The target, an acyl-CoA-binding protein from Bacteroidota: MTIEEQFEIAKQKILTLEEKPGNETMLELYRFNKQAIVGDLNIDPPKMFDFVAAAKYNAWKSVTGMSREEAMSKYINLVETLTENKRKMY

The starting design, a 94-residue minibinder: DELEEEKELFELFRRLREAYKRYKEAKGTPEGEEAKEEEREAFKEFVRQQAEVIGKPPPEDVSDEDAQIFMAYIDQHGDELEEKMRERLRELAQ

Predicted complex (target, then binder):
Amino acid sequence: MTIEEQFEIAKQKILTLEEKPGNETMLELYRFNKQAIVGDLNIDPPKMFDFVAAAKYNAWKSVTGMSREEAMSKYINLVETLTENKRKMY
Amino acid sequence: DELEEEKELFELFRRLREAYKRYKEAKGTPEGEEAKEEEREAFKEFVRQQAEVIGKPPPEDVSDEDAQIFMAYIDQHGDELEEKMRERLRELAQ
């Protein structure tokens, strides 16, 4: 199974989780996904006081230089951690 | 006009941070559930007021994911953001 296939499976798995990931985890998933799909930050900074856009911009900017494969791997590992923690609760 | 709009945005931002703080402190309790709902409402008001300040139409709905990303961001950078807003308000008041 390729890393691309594992990455797509991880993205589908997130959609089916009974309990939503926490805020920080969602930020991490967002930035790794964006880096994996698009690559380095390539847009202008948002307008002053566009705080929602700024949050996404800064999260994406923070992973500038991370390779596509590394971004996919980090995303996959994060999703595996979410599902493994749920399993251990039993 | 501009001053009043940005003062309202600042007040909503502070209310949002306080609601989130109460949610985190009381998570898993009835008080935490109440704070979560207050956070949700404050976030909607904040986004609408933000759209007014930046001159964009407000989005009809903000996704849960975007809300979570933003809340993580202000948890990390909220003090810096408040200081920037306070500075801006002082400039407008001159």

The site had two neighbouring parts. One was a target loop carrying Phe49 and Asp50, followed by Phe51 and Val52, which met side chains from all three binder helices. The other was a mostly helical surface including Asn23, Met26, Leu27, Tyr30, Ala55, Lys56 and Asn58, covered mainly by binder helix 3.

All structures and outcomes here were computed, and none came from an assay. Each design was made from, and compared with, the best one so far, called the baseline.

## Design 1: p.Leu81Ile + p.Lys84Met

In binder helix 3, Leu81 rested against target Phe51, while Lys84 had no steady contact with the target. The double mutant outperformed the starting design in silico and became the baseline. Ile81 kept the Phe51 contact, and Met84 reached both Phe49 and Phe51. A flexible, uncharged side chain plausibly suited those exposed rings better than lysine, although neither mutation was tested alone.

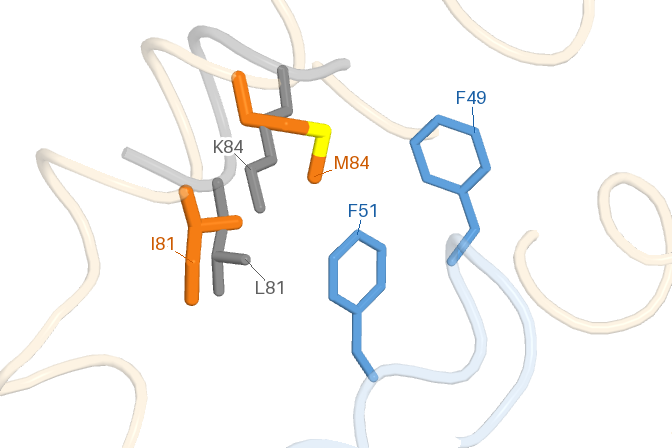
p.Leu81Ile + p.Lys84Met beside target Phe49 and Phe51, with old side chains in gray, new ones in orange and target residues in blue. In every panel, a dashed line is a polar contact in that particular model; the description keeps to bonds found in a majority of the models.

## Design 2: p.Glu65Ala

Glu65, early in binder helix 3, lay against target Met26. Trimming it to alanine left predicted affinity about the same, and the baseline stood. Ala65 only grazed Met26, which suggested that neither this contact nor the negative charge contributed much.

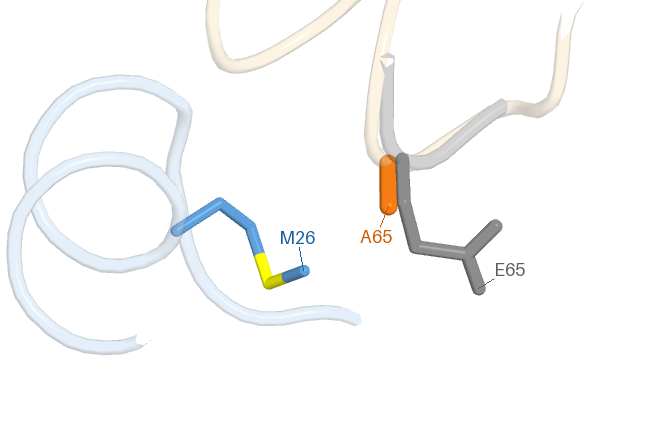
p.Glu65Ala with target Met26.

## Design 3: p.Tyr73Met

Binder Tyr73, in helix 3, packed against target Ala55 and Asn58 and hydrogen-bonded to the latter. The methionine version underperformed in silico and was dropped. Met73 held Ala55 but lost Asn58, and a new contact between binder Phe43 and target Val52 did not compensate. Tyrosine probably fitted because it offered both a broad ring and a polar tip.

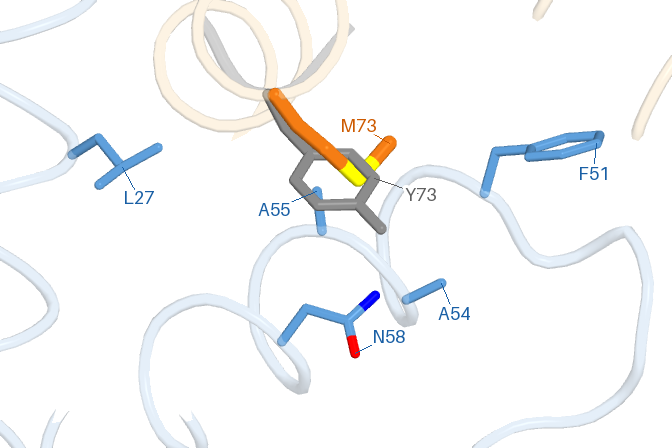
p.Tyr73Met among target Leu27, Phe51, Ala54, Ala55 and Asn58.

## Design 4: p.Arg88Val

Near the end of binder helix 3, Arg88 lay against target Phe49. Valine here was expected to reduce affinity, so arginine stayed. Val88 still touched Phe49, and binder Gln50 gained a hydrogen bond to target Asp50. Arginine can lay its flat, charged end over an aromatic ring, an interaction that simple hydrophobic contact may not have replaced.

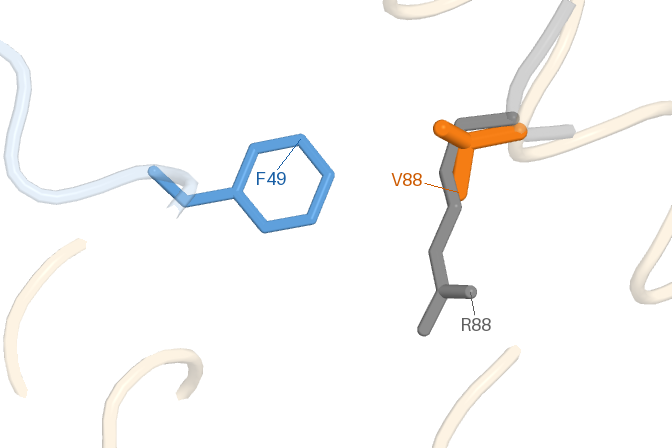
p.Arg88Val with target Phe49.

## Design 5: p.Gln50Asn

From binder helix 2, Gln50 nestled against target Phe49, Asp50 and Phe51 and hydrogen-bonded to the Phe51 backbone. Shortened to asparagine, it gave a design that underperformed the baseline in silico and was not kept.

Asn50 bonded to the backbone of Phe49 and Phe51, and binder Ile54 gained a backbone hydrogen bond with target Lys47. However, position 50 lost its packing, and binder Glu6, Leu9 and Val53 left Phe49. Glutamine's extra methylene apparently let it hydrogen-bond and fill space at once.

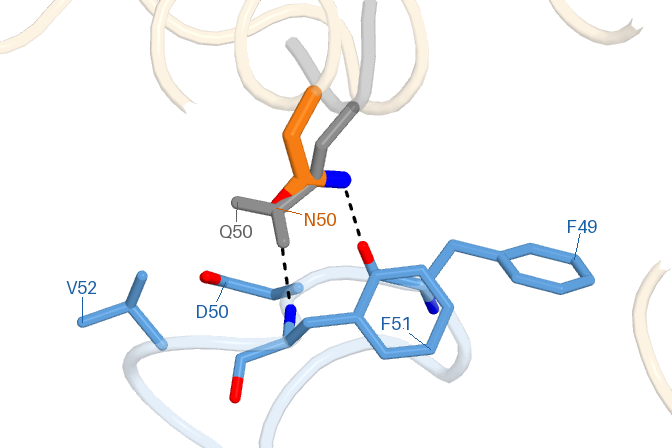
p.Gln50Asn against target Phe49, Asp50, Phe51 and Val52.

## Design 6: p.Ile69Asn + p.Arg88Tyr

Ile69, in binder helix 3, sat among target Met26, Leu27, Tyr30, Ala55 and Lys56, while Arg88 touched Phe49. Together these mutations were expected to reduce affinity sharply, and both were discarded. No reliable bound arrangement emerged. Putting a polar amide into the largely nonpolar pocket around position 69 was a plausible cause, but the loss of Arg88 may also have contributed.

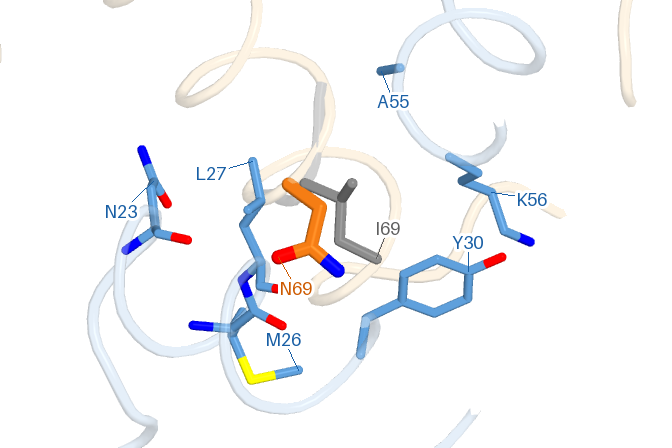
p.Ile69Asn, laid onto the earlier design's pose, among target Asn23, Met26, Leu27, Tyr30, Ala55 and Lys56.

## Design 7: p.Met71Gln

Binder Met71, in helix 3, only brushed target Asn23. With glutamine there, the design underperformed in silico, and methionine was retained. Gln71 did pack against Asn23, and binder Gln50 gained a bond to the target Val52 backbone, while binder Asp66 stopped packing on target Lys56. These shifts did not clearly explain the result; methionine may have helped support the binder's own fold.

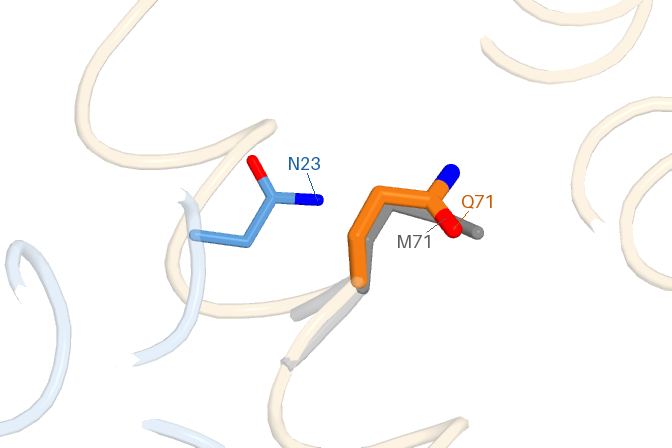
p.Met71Gln with target Asn23.

## Design 8: p.Arg88Trp

This mutation replaced the binder's helix 3 arginine, lying on target Phe49, with a large aromatic. It was expected to reduce affinity and was set aside. Trp88 contacted Phe49 and binder Gln50 bonded to target Asp50, but binder Glu6, Leu9 and Val53 lost Phe49. Since small valine had also fallen short, bulk alone seemed a less likely explanation than the loss of arginine's charge or flexible reach.

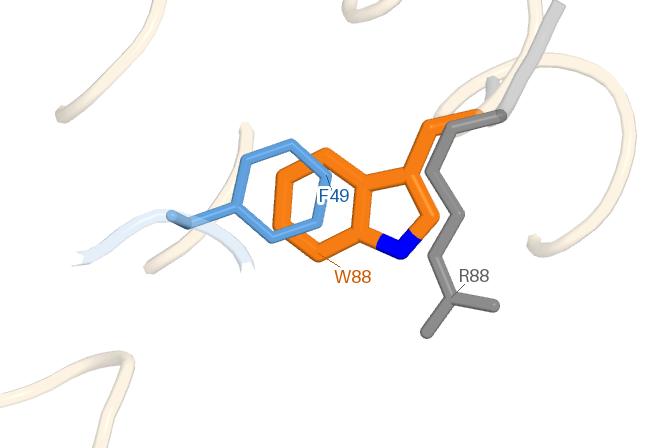
p.Arg88Trp with target Phe49.

## Design 9: p.Gln68Leu + p.Phe70Tyr

In binder helix 3, Gln68 hydrogen-bonded to target Asn23 and the Pro21 backbone, and packed against Asn23 and Met26. Phe70 touched target Phe51, Val52 and Ala55. In silico, the pair underperformed by a wide margin and was abandoned.

The complex could not be modelled with confidence. Leucine could not supply glutamine's hydrogen bonds, and tyrosine brought a hydroxyl to a nonpolar patch, so either or both could have been responsible.

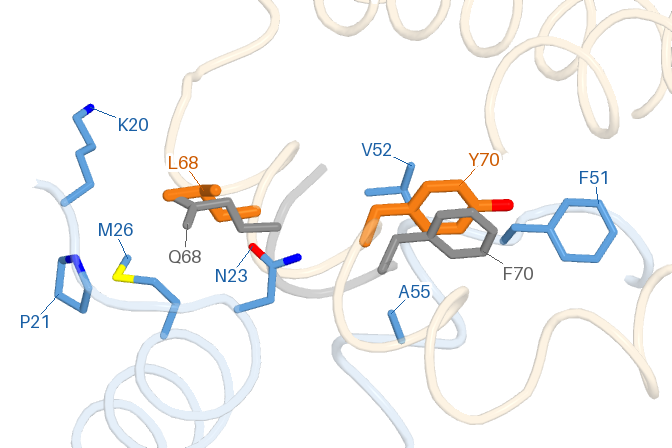
p.Gln68Leu + p.Phe70Tyr with target Lys20, Pro21, Asn23, Met26, Phe51, Val52 and Ala55.

## Design 10: p.Ile54Lys

Ile54, at the end of binder helix 2, leaned on target Phe49 and Asp50. Lysine was expected to reduce affinity, leaving the baseline in place. Lys54 kept Phe49 but lost Asp50, forming no salt bridge despite the opposite charges. Binder Asp66 picked up target Val52, but binder Ile81 and Met84 came away from the target's phenylalanines. Compact isoleucine probably seated this loop better.

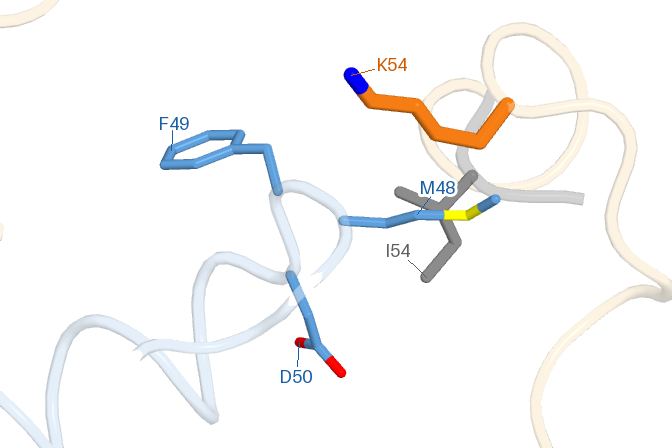
p.Ile54Lys near target Met48, Phe49 and Asp50.

## Design 11: p.Arg88Leu

Here leucine took the place of binder Arg88 against target Phe49. The design underperformed in silico and was not carried forward. Leu88 reached target Met48 as well as Phe49. Binder Gln50 gained hydrogen bonds but lost its packing on target Phe51, and binder Met84 lost Phe49. Small, medium and large nonpolar replacements had all kept touching Phe49 and all fared worse, pointing to something particular to arginine, perhaps its charge.

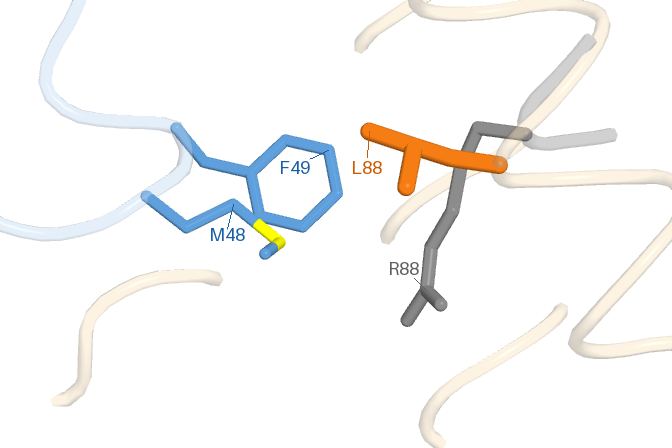
p.Arg88Leu with target Met48 and Phe49.

## Design 12: p.Ala72Val

Ala72, midway along binder helix 3, faced target Asn23 and Leu27. Valine was expected to enhance affinity, and this design became the baseline. Val72 kept both contacts and added target Glu24, suggesting that it filled room alanine had left empty.

Elsewhere, binder Phe43 met target Val52, and binder Gln50 bonded to target Asp50 and the Val52 backbone. Binder Glu6, Leu9 and Val53 lost Phe49, so those contacts were evidently not required for a predicted gain.

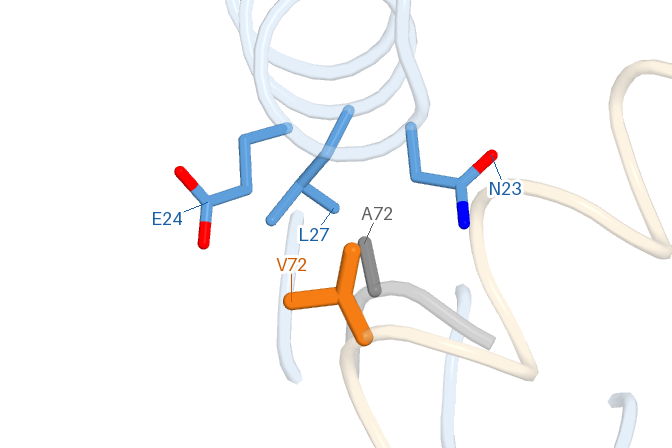
p.Ala72Val against target Asn23, Glu24 and Leu27.

## Design 13: p.Met84Tyr

Binder Met84, in helix 3, spanned target Phe49 and Phe51. Tyrosine performed on a par with it in silico, so methionine remained. Tyr84 touched both rings plus target Met48, and binder Glu6 and Val53 returned to Phe49. The position appeared to accept either large, uncharged side chain, with no benefit from the extra contact.

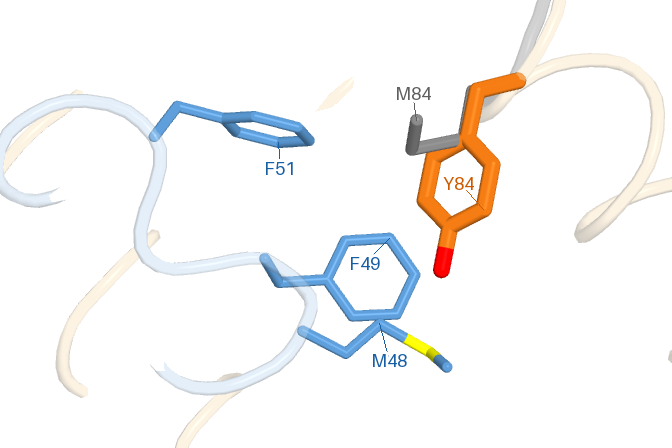
p.Met84Tyr with target Met48, Phe49 and Phe51.

## Design 14: p.Tyr20Gln + p.Glu65Tyr

Tyr20, in binder helix 1, hydrogen-bonded to target Asn23, and Glu65 in helix 3 touched target Met26. The combination underperformed in silico and was dropped. Tyr65 reached target Tyr30 as well as Met26, but Gln20 made no lasting contact. Binder Glu6 and Val53 regained target Phe49, while binder Asp66 stopped packing on target Lys56. The missing Asn23 bond was a reasonable suspect, although tolerance of alanine at position 65 did not establish tolerance of tyrosine.

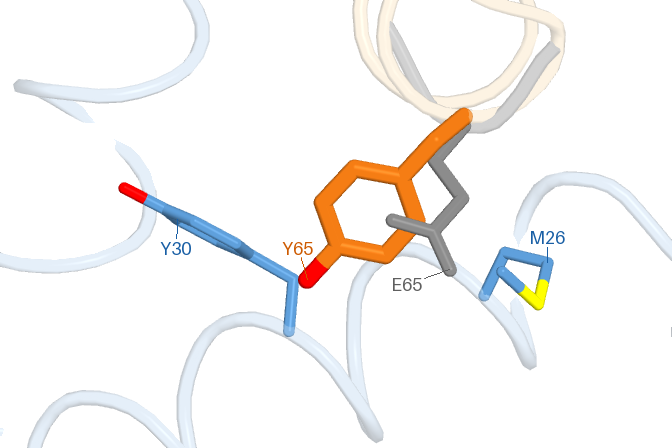
p.Glu65Tyr with target Met26 and Tyr30.

## Design 15: p.Asp64Glu

At the start of binder helix 3, Asp64 formed a salt bridge with target Lys20. Lengthening it made no appreciable difference to predicted affinity, and the baseline was unchanged. Glu64 made only glancing contact with Lys20. The bridge was probably worth little, as is common where water competes for exposed charges.

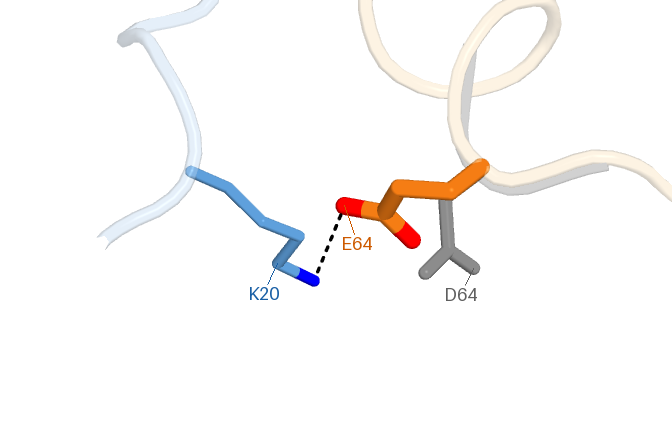
p.Asp64Glu with target Lys20.

## Design 16: p.Phe46Asn

Binder Phe46, in helix 2, packed ring against ring with target Phe51. Asparagine was expected to reduce affinity greatly and was rejected. The prediction yielded no dependable placement on the target. A small polar residue likely left a gap in the aromatic cluster around Phe51, and may have loosened the binder's own core too.

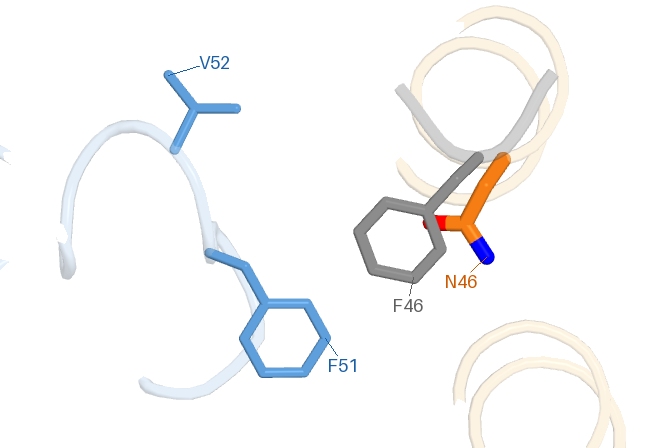
p.Phe46Asn near target Phe51 and Val52.

## Design 17: p.Lys36His + p.Ile69Met

Lys36, in binder helix 2, scarcely reached target Asn23, whereas Ile69 in helix 3 contacted target Leu27, Tyr30, Ala55 and Lys56. This design underperformed heavily in silico, and neither mutation was kept.

His36 had no steady target contact, and Met69 lost Ala55. Binder Asp66 also stopped packing on target Lys56, while binder Val53 regained Phe49. The pocket may have needed isoleucine's branched shape, but both replacements of Ile69 came with a second mutation, so this remained an inference.

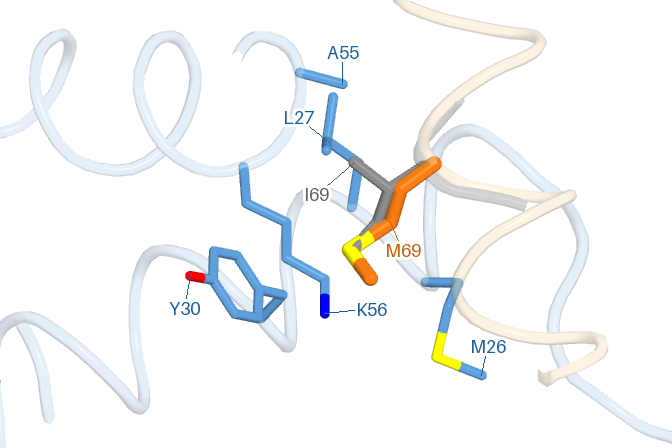
p.Ile69Met among target Met26, Leu27, Tyr30, Ala55 and Lys56.

## Design 18: p.Lys36Phe

Binder Lys36, on the fringe of target Asn23, was now changed alone. The phenylalanine design outperformed the baseline in silico and replaced it. Phe36 made no stable contact with the target. Binder Glu6 and Val53 regained target Phe49 and binder Asp66 lost its packing on target Lys56, but the same shifts had accompanied a poorer result in design 14. The contacts therefore did not explain the gain, which may have come from better packing within the binder.

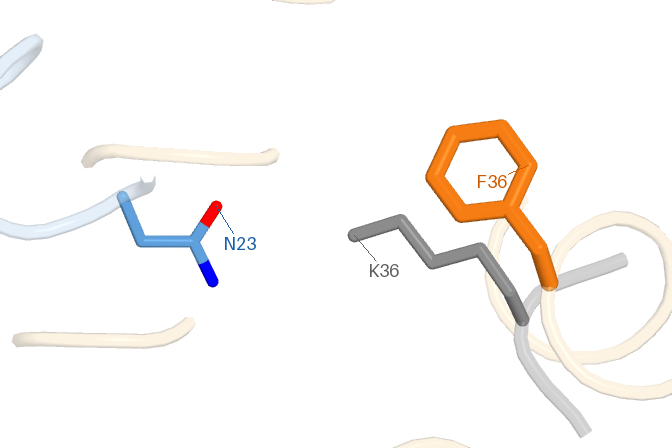
p.Lys36Phe with target Asn23.

## The resulting binder

Design 18 was the best overall, carrying p.Lys36Phe + p.Ala72Val + p.Leu81Ile + p.Lys84Met. It far outperformed the starting design in silico, with a confidently predicted interface.

Its sequence: DELEEEKELFELFRRLREAYKRYKEAKGTPEGEEAFEEEREAFKEFVRQQAEVIGKPPPEDVSDEDAQIFMVYIDQHGDEIEEMMRERLRELAQ

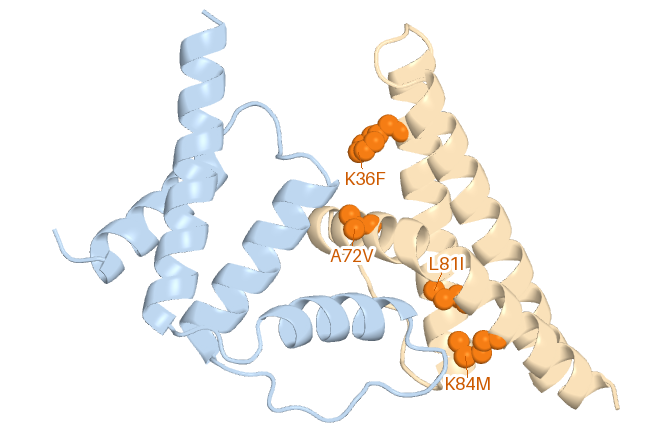
The whole final complex, with the target in pale blue, the binder in pale orange and side chains that differ from the start as orange spheres.

## What the predictions favored

Around target Phe49 and Phe51, the predictions favored a mostly nonpolar cradle: an aromatic at binder position 46, isoleucine at 54, and Ile81 together with methionine or tyrosine at 84. Two polar binder residues belonged there too: Gln50, long enough to pack while bonding to the target backbone, and Arg88, which no tested replacement matched.

On the target's helical surface, they favored binder Val72 against Asn23, Glu24 and Leu27, and Tyr73 against Ala55 and Asn58. Binder Ile69, Phe70 and the hydrogen-bonding Tyr20 and Gln68 also looked worth keeping, though that evidence came only from paired mutations. At the margins, binder positions 64 and 65 tolerated modest changes, while Met71 and Phe36 were preferred despite little or no target contact.

The changes to avoid were polar or charged replacements in the nonpolar cradle, shortening Gln50, and trading Arg88 for a hydrophobic residue. Added contacts alone were a poor guide to predicted affinity, since several designs gained them and fared no better.